The starting design is a 63-residue minibinder with two helices facing its intended partner, a carrier domain-containing protein from Leifsonia sp. AK011. How it sits on that target is uncertain, since modelling gives it no reliable placement. All structures and effects described here come from computation, and none has been measured in an experiment.

Target sequence: MAQQIKMSATAIELEFEEAAPDASHGGAPVVDRFGMPLTPNAARMMPVATLQAAMSKALAHLKRTTPAELLKGGAGSADGTSALDSIEVIWLLAKMKRAFGHSVLDLSNVPRSQWSTLGAVSALVHDAIAEMP

Starting binder sequence: MKKSEVVEEIKEIVKALVKIIRKHDPGFDPETLRKKLRKFLENIRDEMDDEEFEILLKYIDEI

Predicted complex (target, then binder):
């Protein structure tokens, strides 16, 4: 009965996020259907764990899978999060650049090892957002 | 307005991808890169119309 009331947490969560405004502040949506921030201010207010969860949902959508399946791929990494290829990372950054109207982070001079997993990317982006004017 | 902005924005994303991949993975095979970019474009297919998709496919073929 409890499982049926939830009915597919992923499907309900996605539909709820598209249909409802951010209840904590009301008004226009500050996150997309995955929870990715739509404005620099929304991004600054977002704990790193929340940002990571949103990126996981967006990546799961891109890869035609679920966040749970994506997490299984992280079992072998040092931080327990999914290994990401370069295209996946650039796509995540591009979504934020499109939403913000400017680049969040330039990876050209960042050693590959610092953005090789979902956890590392989330932390790097979170720190970059804190440095934005 | 949207059409022009979407195609140019995705072209800039692809340019950034190519630049970063060449810097971080200098042994990449260009045809393998094109296949990955086509799959990437297909995965975000719902973000563009048919005309935009065709323009970007041609752009990828030229890489």
């Amino acid at each position: 009965m409890a499982q049926q009331i939830k009915m597919s947490a992923t499907a309900i969560e996605l539909e709820f996020e598209e249909a409802a405004p951010d209840a904590s502040h009301g008004g226009a949506p500050v996150v997309d259907r995955f929870g990715m921030p739509l404005t620099p201010n929304a991004a600054r207010m977002m704990p790193v764990a929340t940002l990571q969860a949103a990126m996981s949902k967006a990546l799961a959508h891109l890869k035609r899978t679920t966040p749970a399946e994506l997490l299984k791929g992280g079992a072998g990494s040092a931080d327990g999060t999914s290994a990401l290829d370069s295209i996946e990372v650039i796509w995540l950054l591009a979504k934020m650049k499109r939403a913000f109207g400017h680049s969040v982070l330039d990876l050209s001079n960042v050693p590959r090892s610092q953005w090789s997993t979902l956890g590392a990317v989330s932390a790097l982006v979170h720190d970059a957002i804190a440095e934005m004017p | 307005m949207k059409k022009s902005e979407v195609v140019e924005e995705i072209k800039e994303i692809v340019k950034a991808l190519v630049k970063i991949i060449r810097k971080h993975d200098p042994g990449f095979d260009p045809e393998t890169l094109r296949k990955k970019l086509r799959k990437f474009l297909e995965n975000i297919r719902d973000e563009m119309d048919d005309e935009e998709f065709e323009i970007l496919l041609k752009y990828i073929d030229e890489i």

Each candidate carries one or more substitutions in the binder and is compared with the working design, the best one up to that point.

The first candidate changes isoleucine 20 to valine, in the first helix, and is a better predicted binder. The binder now settles into a definite position, with Val20 against the target's Ile90, Leu107 and Trp115. Valine is one carbon smaller and may fit this hydrophobic patch more easily. The candidate becomes the working design.

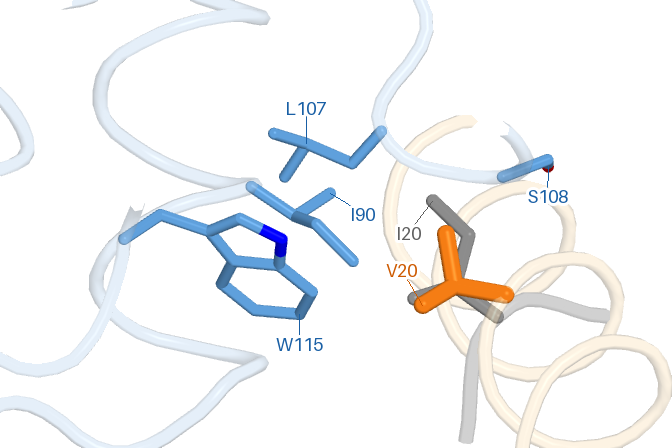
Isoleucine 20 to valine beside Ile90, Leu107, Ser108 and Trp115, with the old side chain gray, the new one orange and target residues blue. In every panel, a dashed line is a polar contact in that particular model; the discussion ignores those that don't recur across predictions.

Changing lysine 23 to leucine in the first helix, with leucine 37 to phenylalanine, isoleucine 44 to glutamate and aspartate 46 to tryptophan in the second, is predicted to be very harmful. Lys23 had rested on the target's Ser108, while the other three grazed its Ile87, Leu62 or Arg64. The binder can no longer be placed reliably, and no single substitution can be blamed. All are discarded.

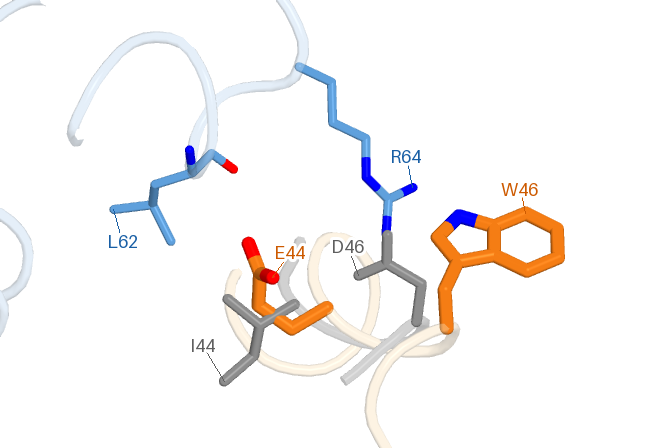
Isoleucine 44 to glutamate and aspartate 46 to tryptophan, overlaid on the earlier pose near the target's Leu62 and Arg64.

For leucine 17 to alanine, in the first helix, the predicted effect is positive. Leucine pressed against the target's Ser86, Ile87 and Ile90, whereas alanine only brushes the two isoleucines. The binder's Leu37 now meets Ile87, although its Glu9 loses a salt bridge to target Arg98 and its His24 loses some contacts. Removing bulk may let the helices seat more comfortably. Ala17 is kept.

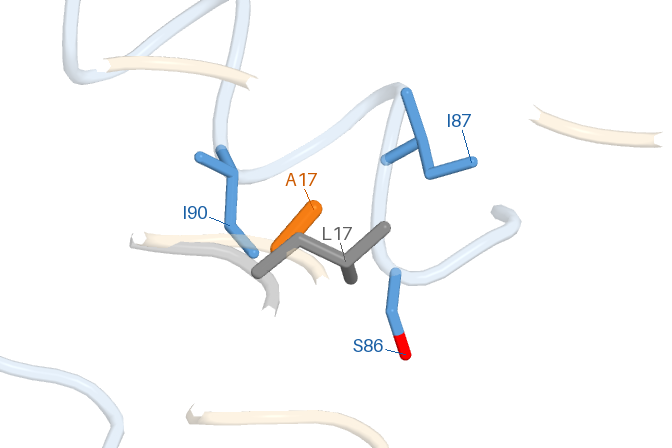
Leucine 17 to alanine, with the target's Ser86, Ile87 and Ile90.

Phenylalanine 40 to valine, in the second helix, gives a better predicted binder. The ring touched the target's Leu62, Ile87 and Trp91, of which valine retains only Trp91. The pose shifts, bringing the binder's Ile10 and Ile13 onto that tryptophan while its Val20 leaves target Trp115. The gain may come from this rearrangement, and Val40 is carried forward.

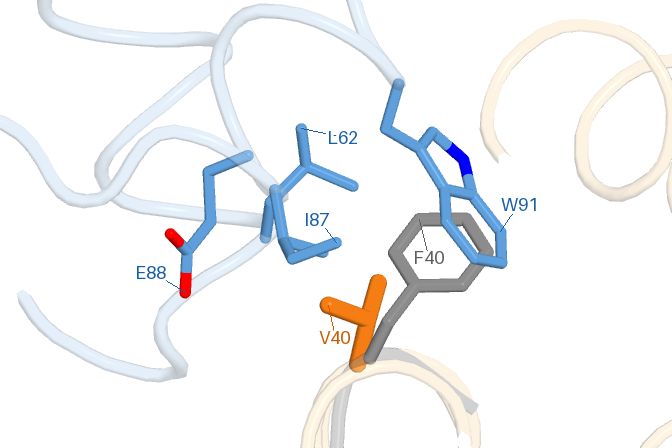
Phenylalanine 40 to valine, with the old binder overlaid on the new pose beside the target's Leu62, Ile87, Glu88 and Trp91.

Asparagine 43 to methionine, further along the same helix, has a strongly negative predicted effect. Asparagine hydrogen-bonded to the backbone of the target's Leu62 and lay against Leu62, Lys63 and Arg64. Methionine keeps only the packing with Leu62, so a lost polar anchor is a plausible cause in this pose. The working design is unchanged.

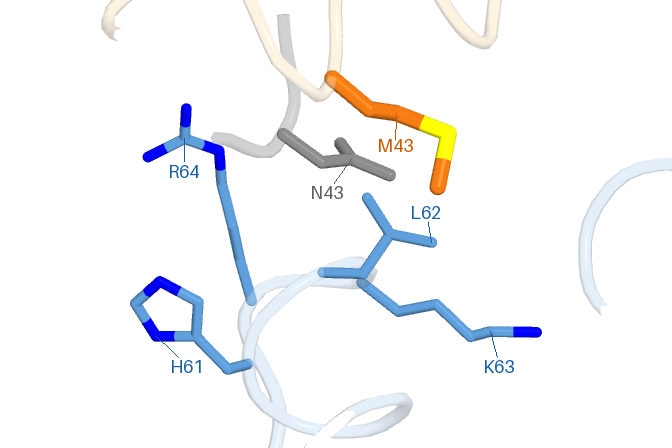
Asparagine 43 to methionine, with the target's His61, Leu62, Lys63 and Arg64.

The next candidate combines glutamate 9 to arginine, in the first helix, with valine 40 to phenylalanine and asparagine 43 to methionine, and the set is predicted to be helpful. The pose shifts again. Phe40 covers the target's Ile87 and Trp91, while Met43 lies against its Leu62 and Lys63 and makes a backbone hydrogen bond to Arg64. The binder's Asp46 gains a salt bridge to that arginine, and its Val20 returns to target Trp115. Arg9, like the glutamate before it, rests on target Arg98, now despite a like charge. Methionine was harmful alone, so its effect seems to depend on its companions. All three enter the working design.

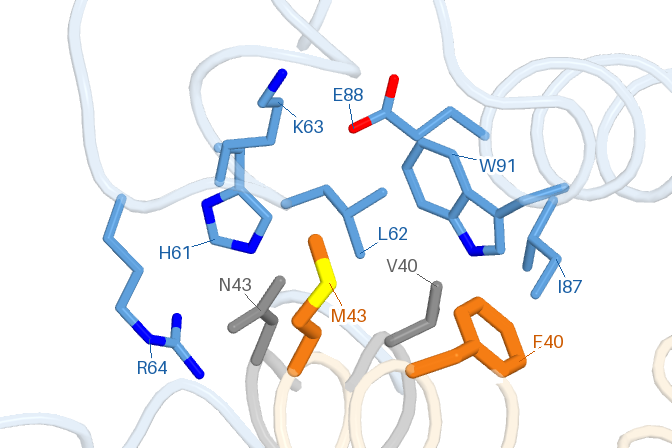
Asparagine 43 to methionine and valine 40 to phenylalanine, with the target's Leu62, Lys63, Arg64, Ile87 and Trp91 among the residues drawn.

With isoleucine 44 to phenylalanine, in the second helix, the candidate is a poorer predicted binder. Light contact with the target's Leu62 and Trp91 becomes full packing, but the pose moves, perhaps to accommodate the ring. Ile44 stays.

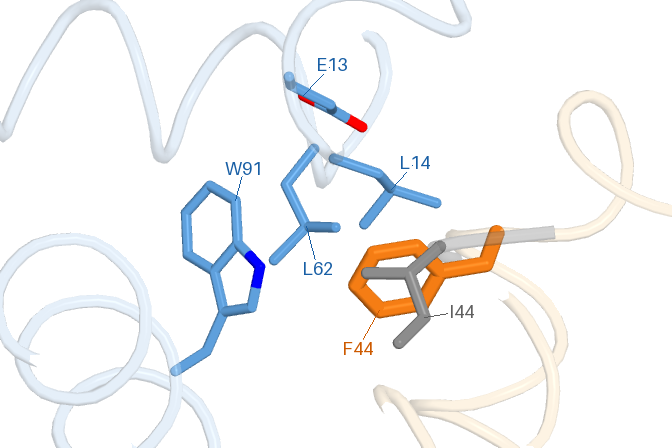
Isoleucine 44 to phenylalanine, with the target's Glu13, Leu14, Leu62 and Trp91.

Methionine 1 to asparagine is predicted to be harmless, though of no benefit. Neither residue makes lasting contact with the target from this terminal loop, and the substitution is not adopted.

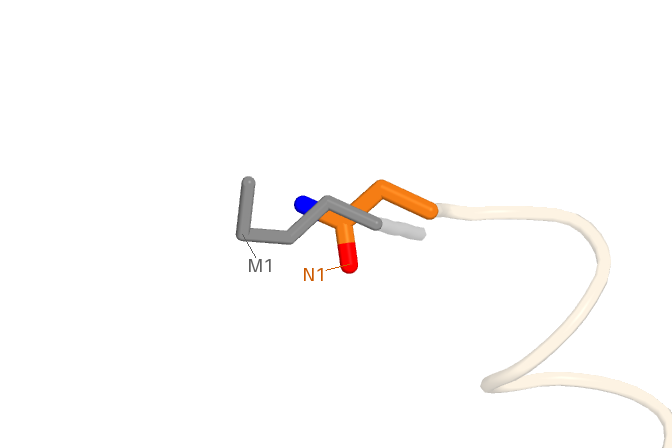
Methionine 1 to asparagine, with no target residue near enough to be drawn.

When lysine 23 to leucine is made alone, the predicted effect is negative. Both side chains lie against Ser108 in a target loop, so the contacts offer no explanation, although a hydrophobic group may suit this polar spot less well. Lysine is retained.

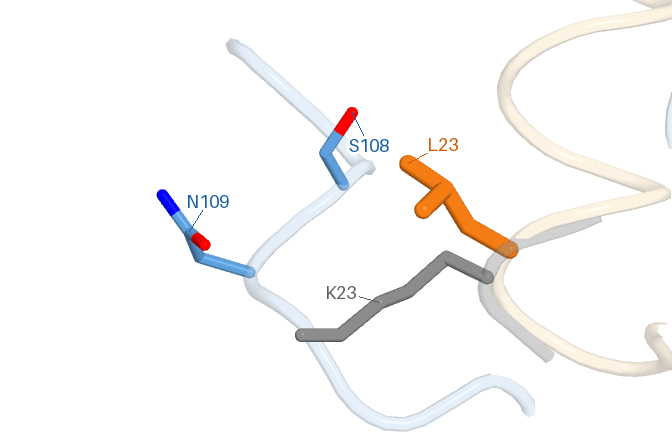
Lysine 23 to leucine, with the target's Ser108 and Asn109.

Phenylalanine 40 to tyrosine makes a much poorer predicted binder. The ring still meets the target's Ile87 and Trp91, but the binder's Met43 loses touch with target Lys63. The added hydroxyl may be costly to fit into these hydrophobic surroundings, and the candidate is dropped.

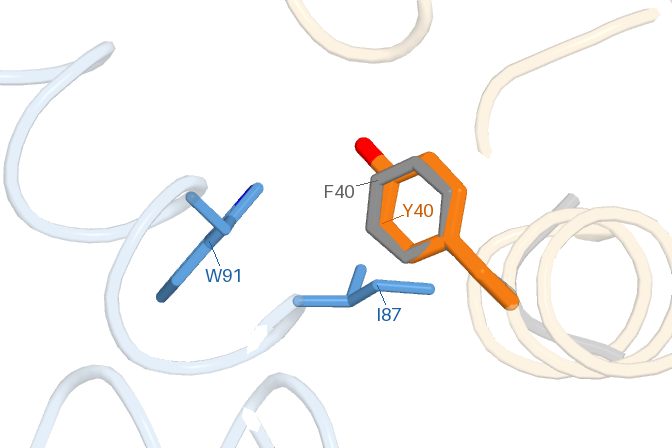
Phenylalanine 40 to tyrosine, with the target's Ile87 and Trp91.

Lysine 15 to arginine in the first helix, together with lysine 36 to arginine, glutamate 42 to arginine and methionine 43 to glutamate in the second, is predicted to be helpful. Arg36 preserves lysine's salt bridge to the target's Asp85 and also reaches Ile87, as the binder's Ile21 and Leu37 now do. Glu43 gives up target Lys63 but keeps Leu62 and the backbone hydrogen bond to Arg64, and its charge may suit that basic stretch. Position 15 remains clear of the target, and position 42 only skims it. Closer packing around Ile87 could explain the gain, but credit belongs to the set, which is adopted whole.

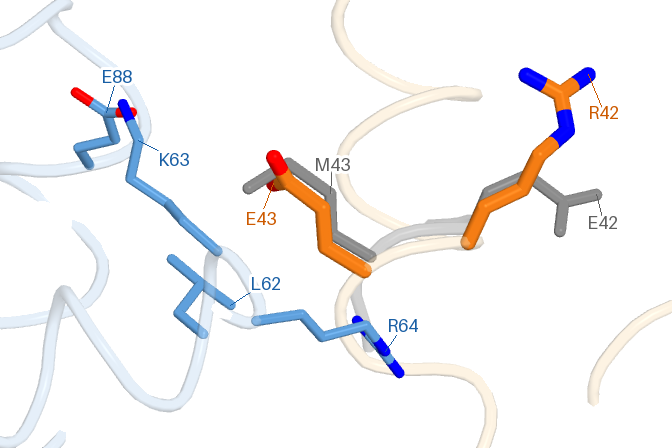
Methionine 43 to glutamate and glutamate 42 to arginine, with the target's Leu62, Lys63, Arg64 and Glu88.

The predicted effect of alanine 16 to glutamine, alanine 17 to serine, valine 20 to isoleucine and leucine 37 to phenylalanine is strongly negative. Each keeps its partners around the target's Ile87 and Ile90, but the binder's Ile21 loses Ile87. All four enlarge a side chain, which suggests crowding without identifying a culprit. None is kept.

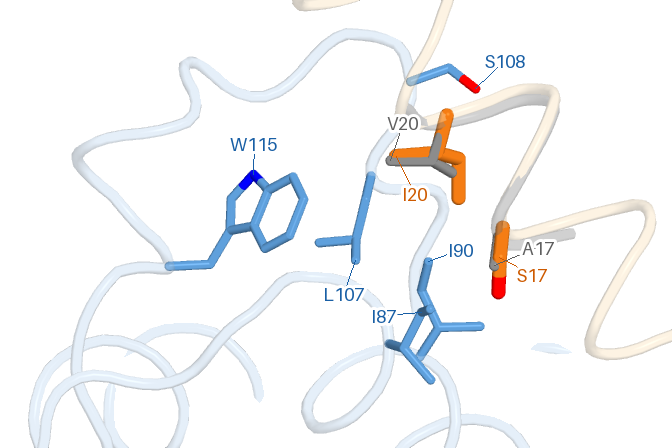
Valine 20 to isoleucine and alanine 17 to serine, with the target's Ile87, Ile90, Leu107, Ser108 and Trp115.

Isoleucine 21 to leucine, in the first helix, yields a poorer predicted binder. Isoleucine spans the target's Ser86 and Ile87, whereas leucine reaches only Ile87, and the salt bridge from binder Glu12 to target Lys97 disappears. The two residues are the same size, so branching probably matters. Ile21 remains.

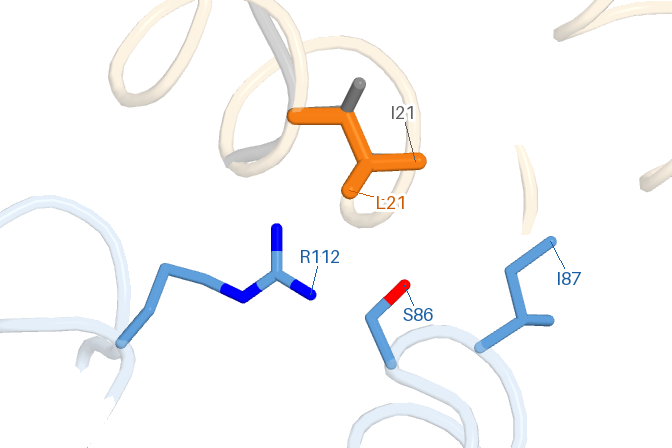
Isoleucine 21 to leucine, with the old binder overlaid on the new pose near the target's Ser86, Ile87 and Arg112.

Histidine 24 to arginine, near the end of that helix, is predicted to be very harmful. Histidine hydrogen-bonds to the backbone of the target's Leu107 and Val110 and nestles against Pro111 and Trp115. Arginine loses the Leu107 bond and the proline contact, and brings a positive charge close to target Arg112. Poorer fit and repulsion probably both contribute, and the candidate is set aside.

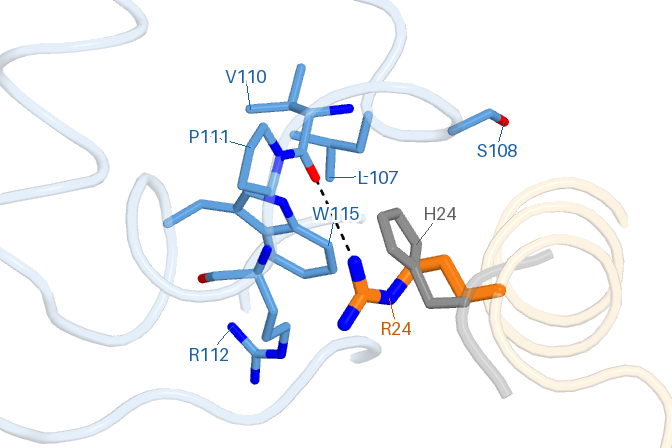
Histidine 24 to arginine, with the target's Leu107, Ser108, Val110, Pro111, Arg112 and Trp115.

A much poorer predicted binder results from isoleucine 44 to asparagine. Contact with the target's Leu62 and Trp91 stays slight, but binder Glu43 comes away from Leu62 and binder Ile21 from target Ile87. Isoleucine may support the neighbouring packing in a way a small polar residue cannot, and it is retained.

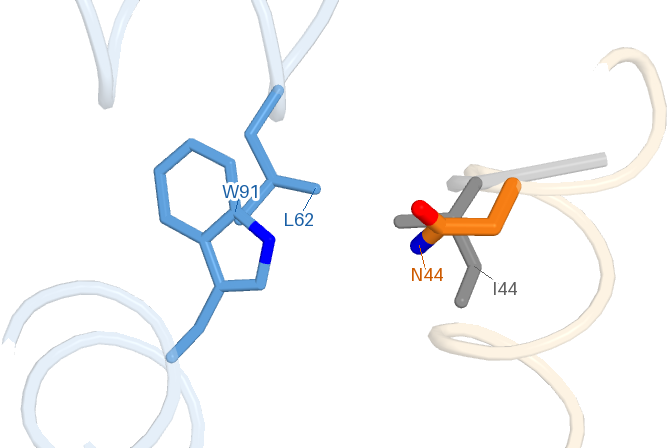
Isoleucine 44 to asparagine, with the target's Leu62 and Trp91.

For valine 6 to threonine, glutamate 8 to arginine and isoleucine 21 to leucine, all in the first helix, the predicted effect is strongly negative. Leu21 now holds only the target's Ser86, and the binder's Leu37 also leaves target Ile87. Positions 6 and 8 make no lasting target contact before or after, yet the loss exceeds that of Leu21 alone, so they may act indirectly. The set is rejected.

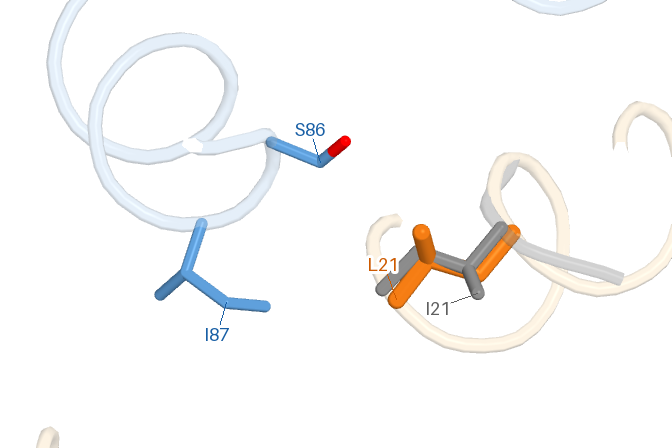
Isoleucine 21 to leucine, with the target's Ser86 and Ile87.

Arginine 36 to isoleucine is predicted to be very harmful. Arginine paired with the target's Asp85 and leaned on Ile87, and without it the binder has no dependable placement. Isoleucine cannot form the salt bridge, which appears to anchor the second helix. Arg36 stays.

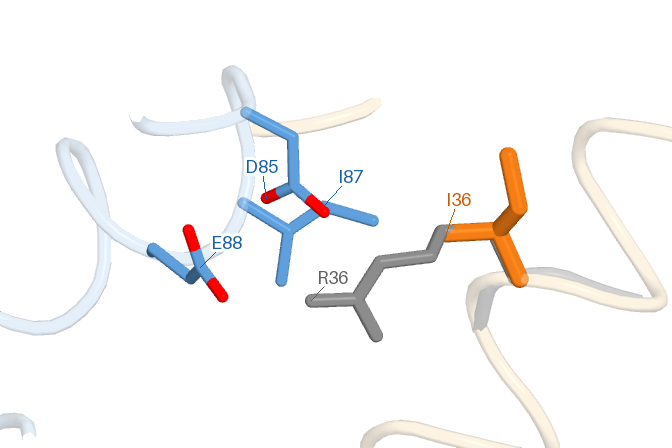
Arginine 36 to isoleucine, overlaid on the earlier pose near the target's Asp85, Ile87 and Glu88.

Lysine 23 to glutamine gives a poorer predicted binder, even though glutamine keeps the contact with the target's Ser108 and adds a hydrogen bond to it. Since leucine also fell short, lysine's charge or length may matter in a way the contacts do not reveal. The working design keeps lysine.

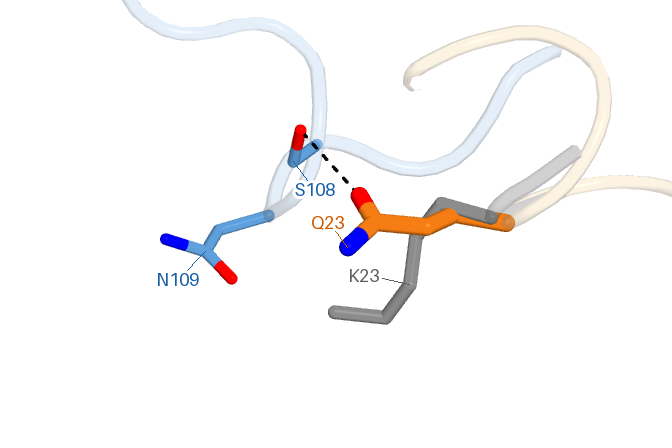
Lysine 23 to glutamine, with the target's Ser108 and Asn109.

Isoleucine 13 to phenylalanine, in the first helix, has a neutral predicted effect. Isoleucine touches the target's Ala94, and the ring extends this to Ile87, Ile90 and Trp91. However, binder Ile21 loses target Ser86 and binder Glu43 loses target Leu62, which may cancel the gain. The substitution is not taken up.

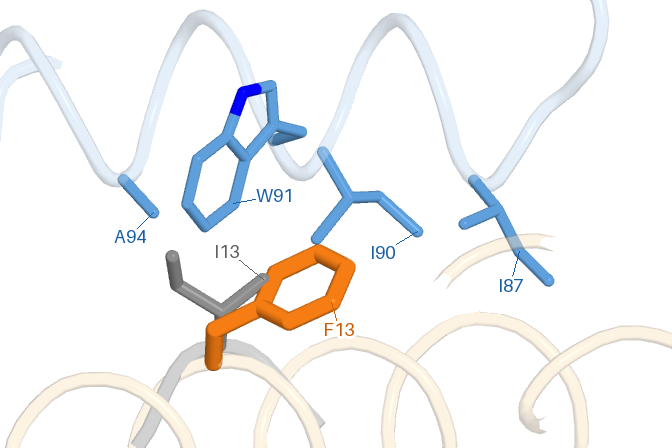
Isoleucine 13 to phenylalanine, with the old binder overlaid on the new pose beside the target's Ile87, Ile90, Trp91 and Ala94.

The best design overall is therefore the candidate that introduced Arg15, Arg36, Arg42 and Glu43, while inheriting Arg9, Ala17, Val20 and the restored Phe40. It is a far better predicted binder than the starting design, and its interface is modelled with confidence.

Final binder sequence: MKKSEVVERIKEIVRAAVKVIRKHDPGFDPETLRKRLRKFLREIRDEMDDEEFEILLKYIDEI

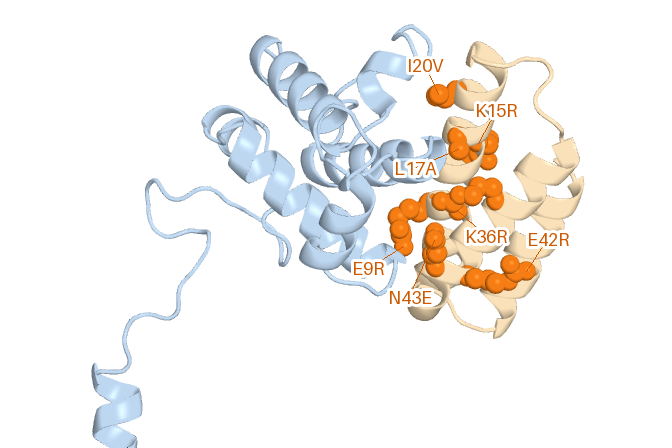
The final complex, with the target pale blue, the binder pale orange and the side chains that differ from the start shown as orange spheres.

The predictions favor a closely fitted hydrophobic centre over the target's Ile87, Ile90, Trp91 and Trp115. The binder supplies it through a compact valine at 20, isoleucine at 21, leucine at 37 and, in the final pose, phenylalanine at 40, with a small residue at 17 and isoleucine at 44 alongside. Position 13 accepts either isoleucine or phenylalanine.

Around that centre, the predictions favor histidine at binder position 24 to bond with the target backbone at Leu107 and Val110, lysine at 23 beside target Ser108, and a long basic side chain at 36 to pair with target Asp85. Binder Glu12 pairs with target Lys97, and Glu43 holds the stretch from target Leu62 to Arg64, although the preference at 43 depends on context. They disfavor removing the charge at 23 or 36, placing arginine at 24, putting tyrosine at 40 or asparagine at 44, and adding bulk at 17 or 44 merely to gain contact.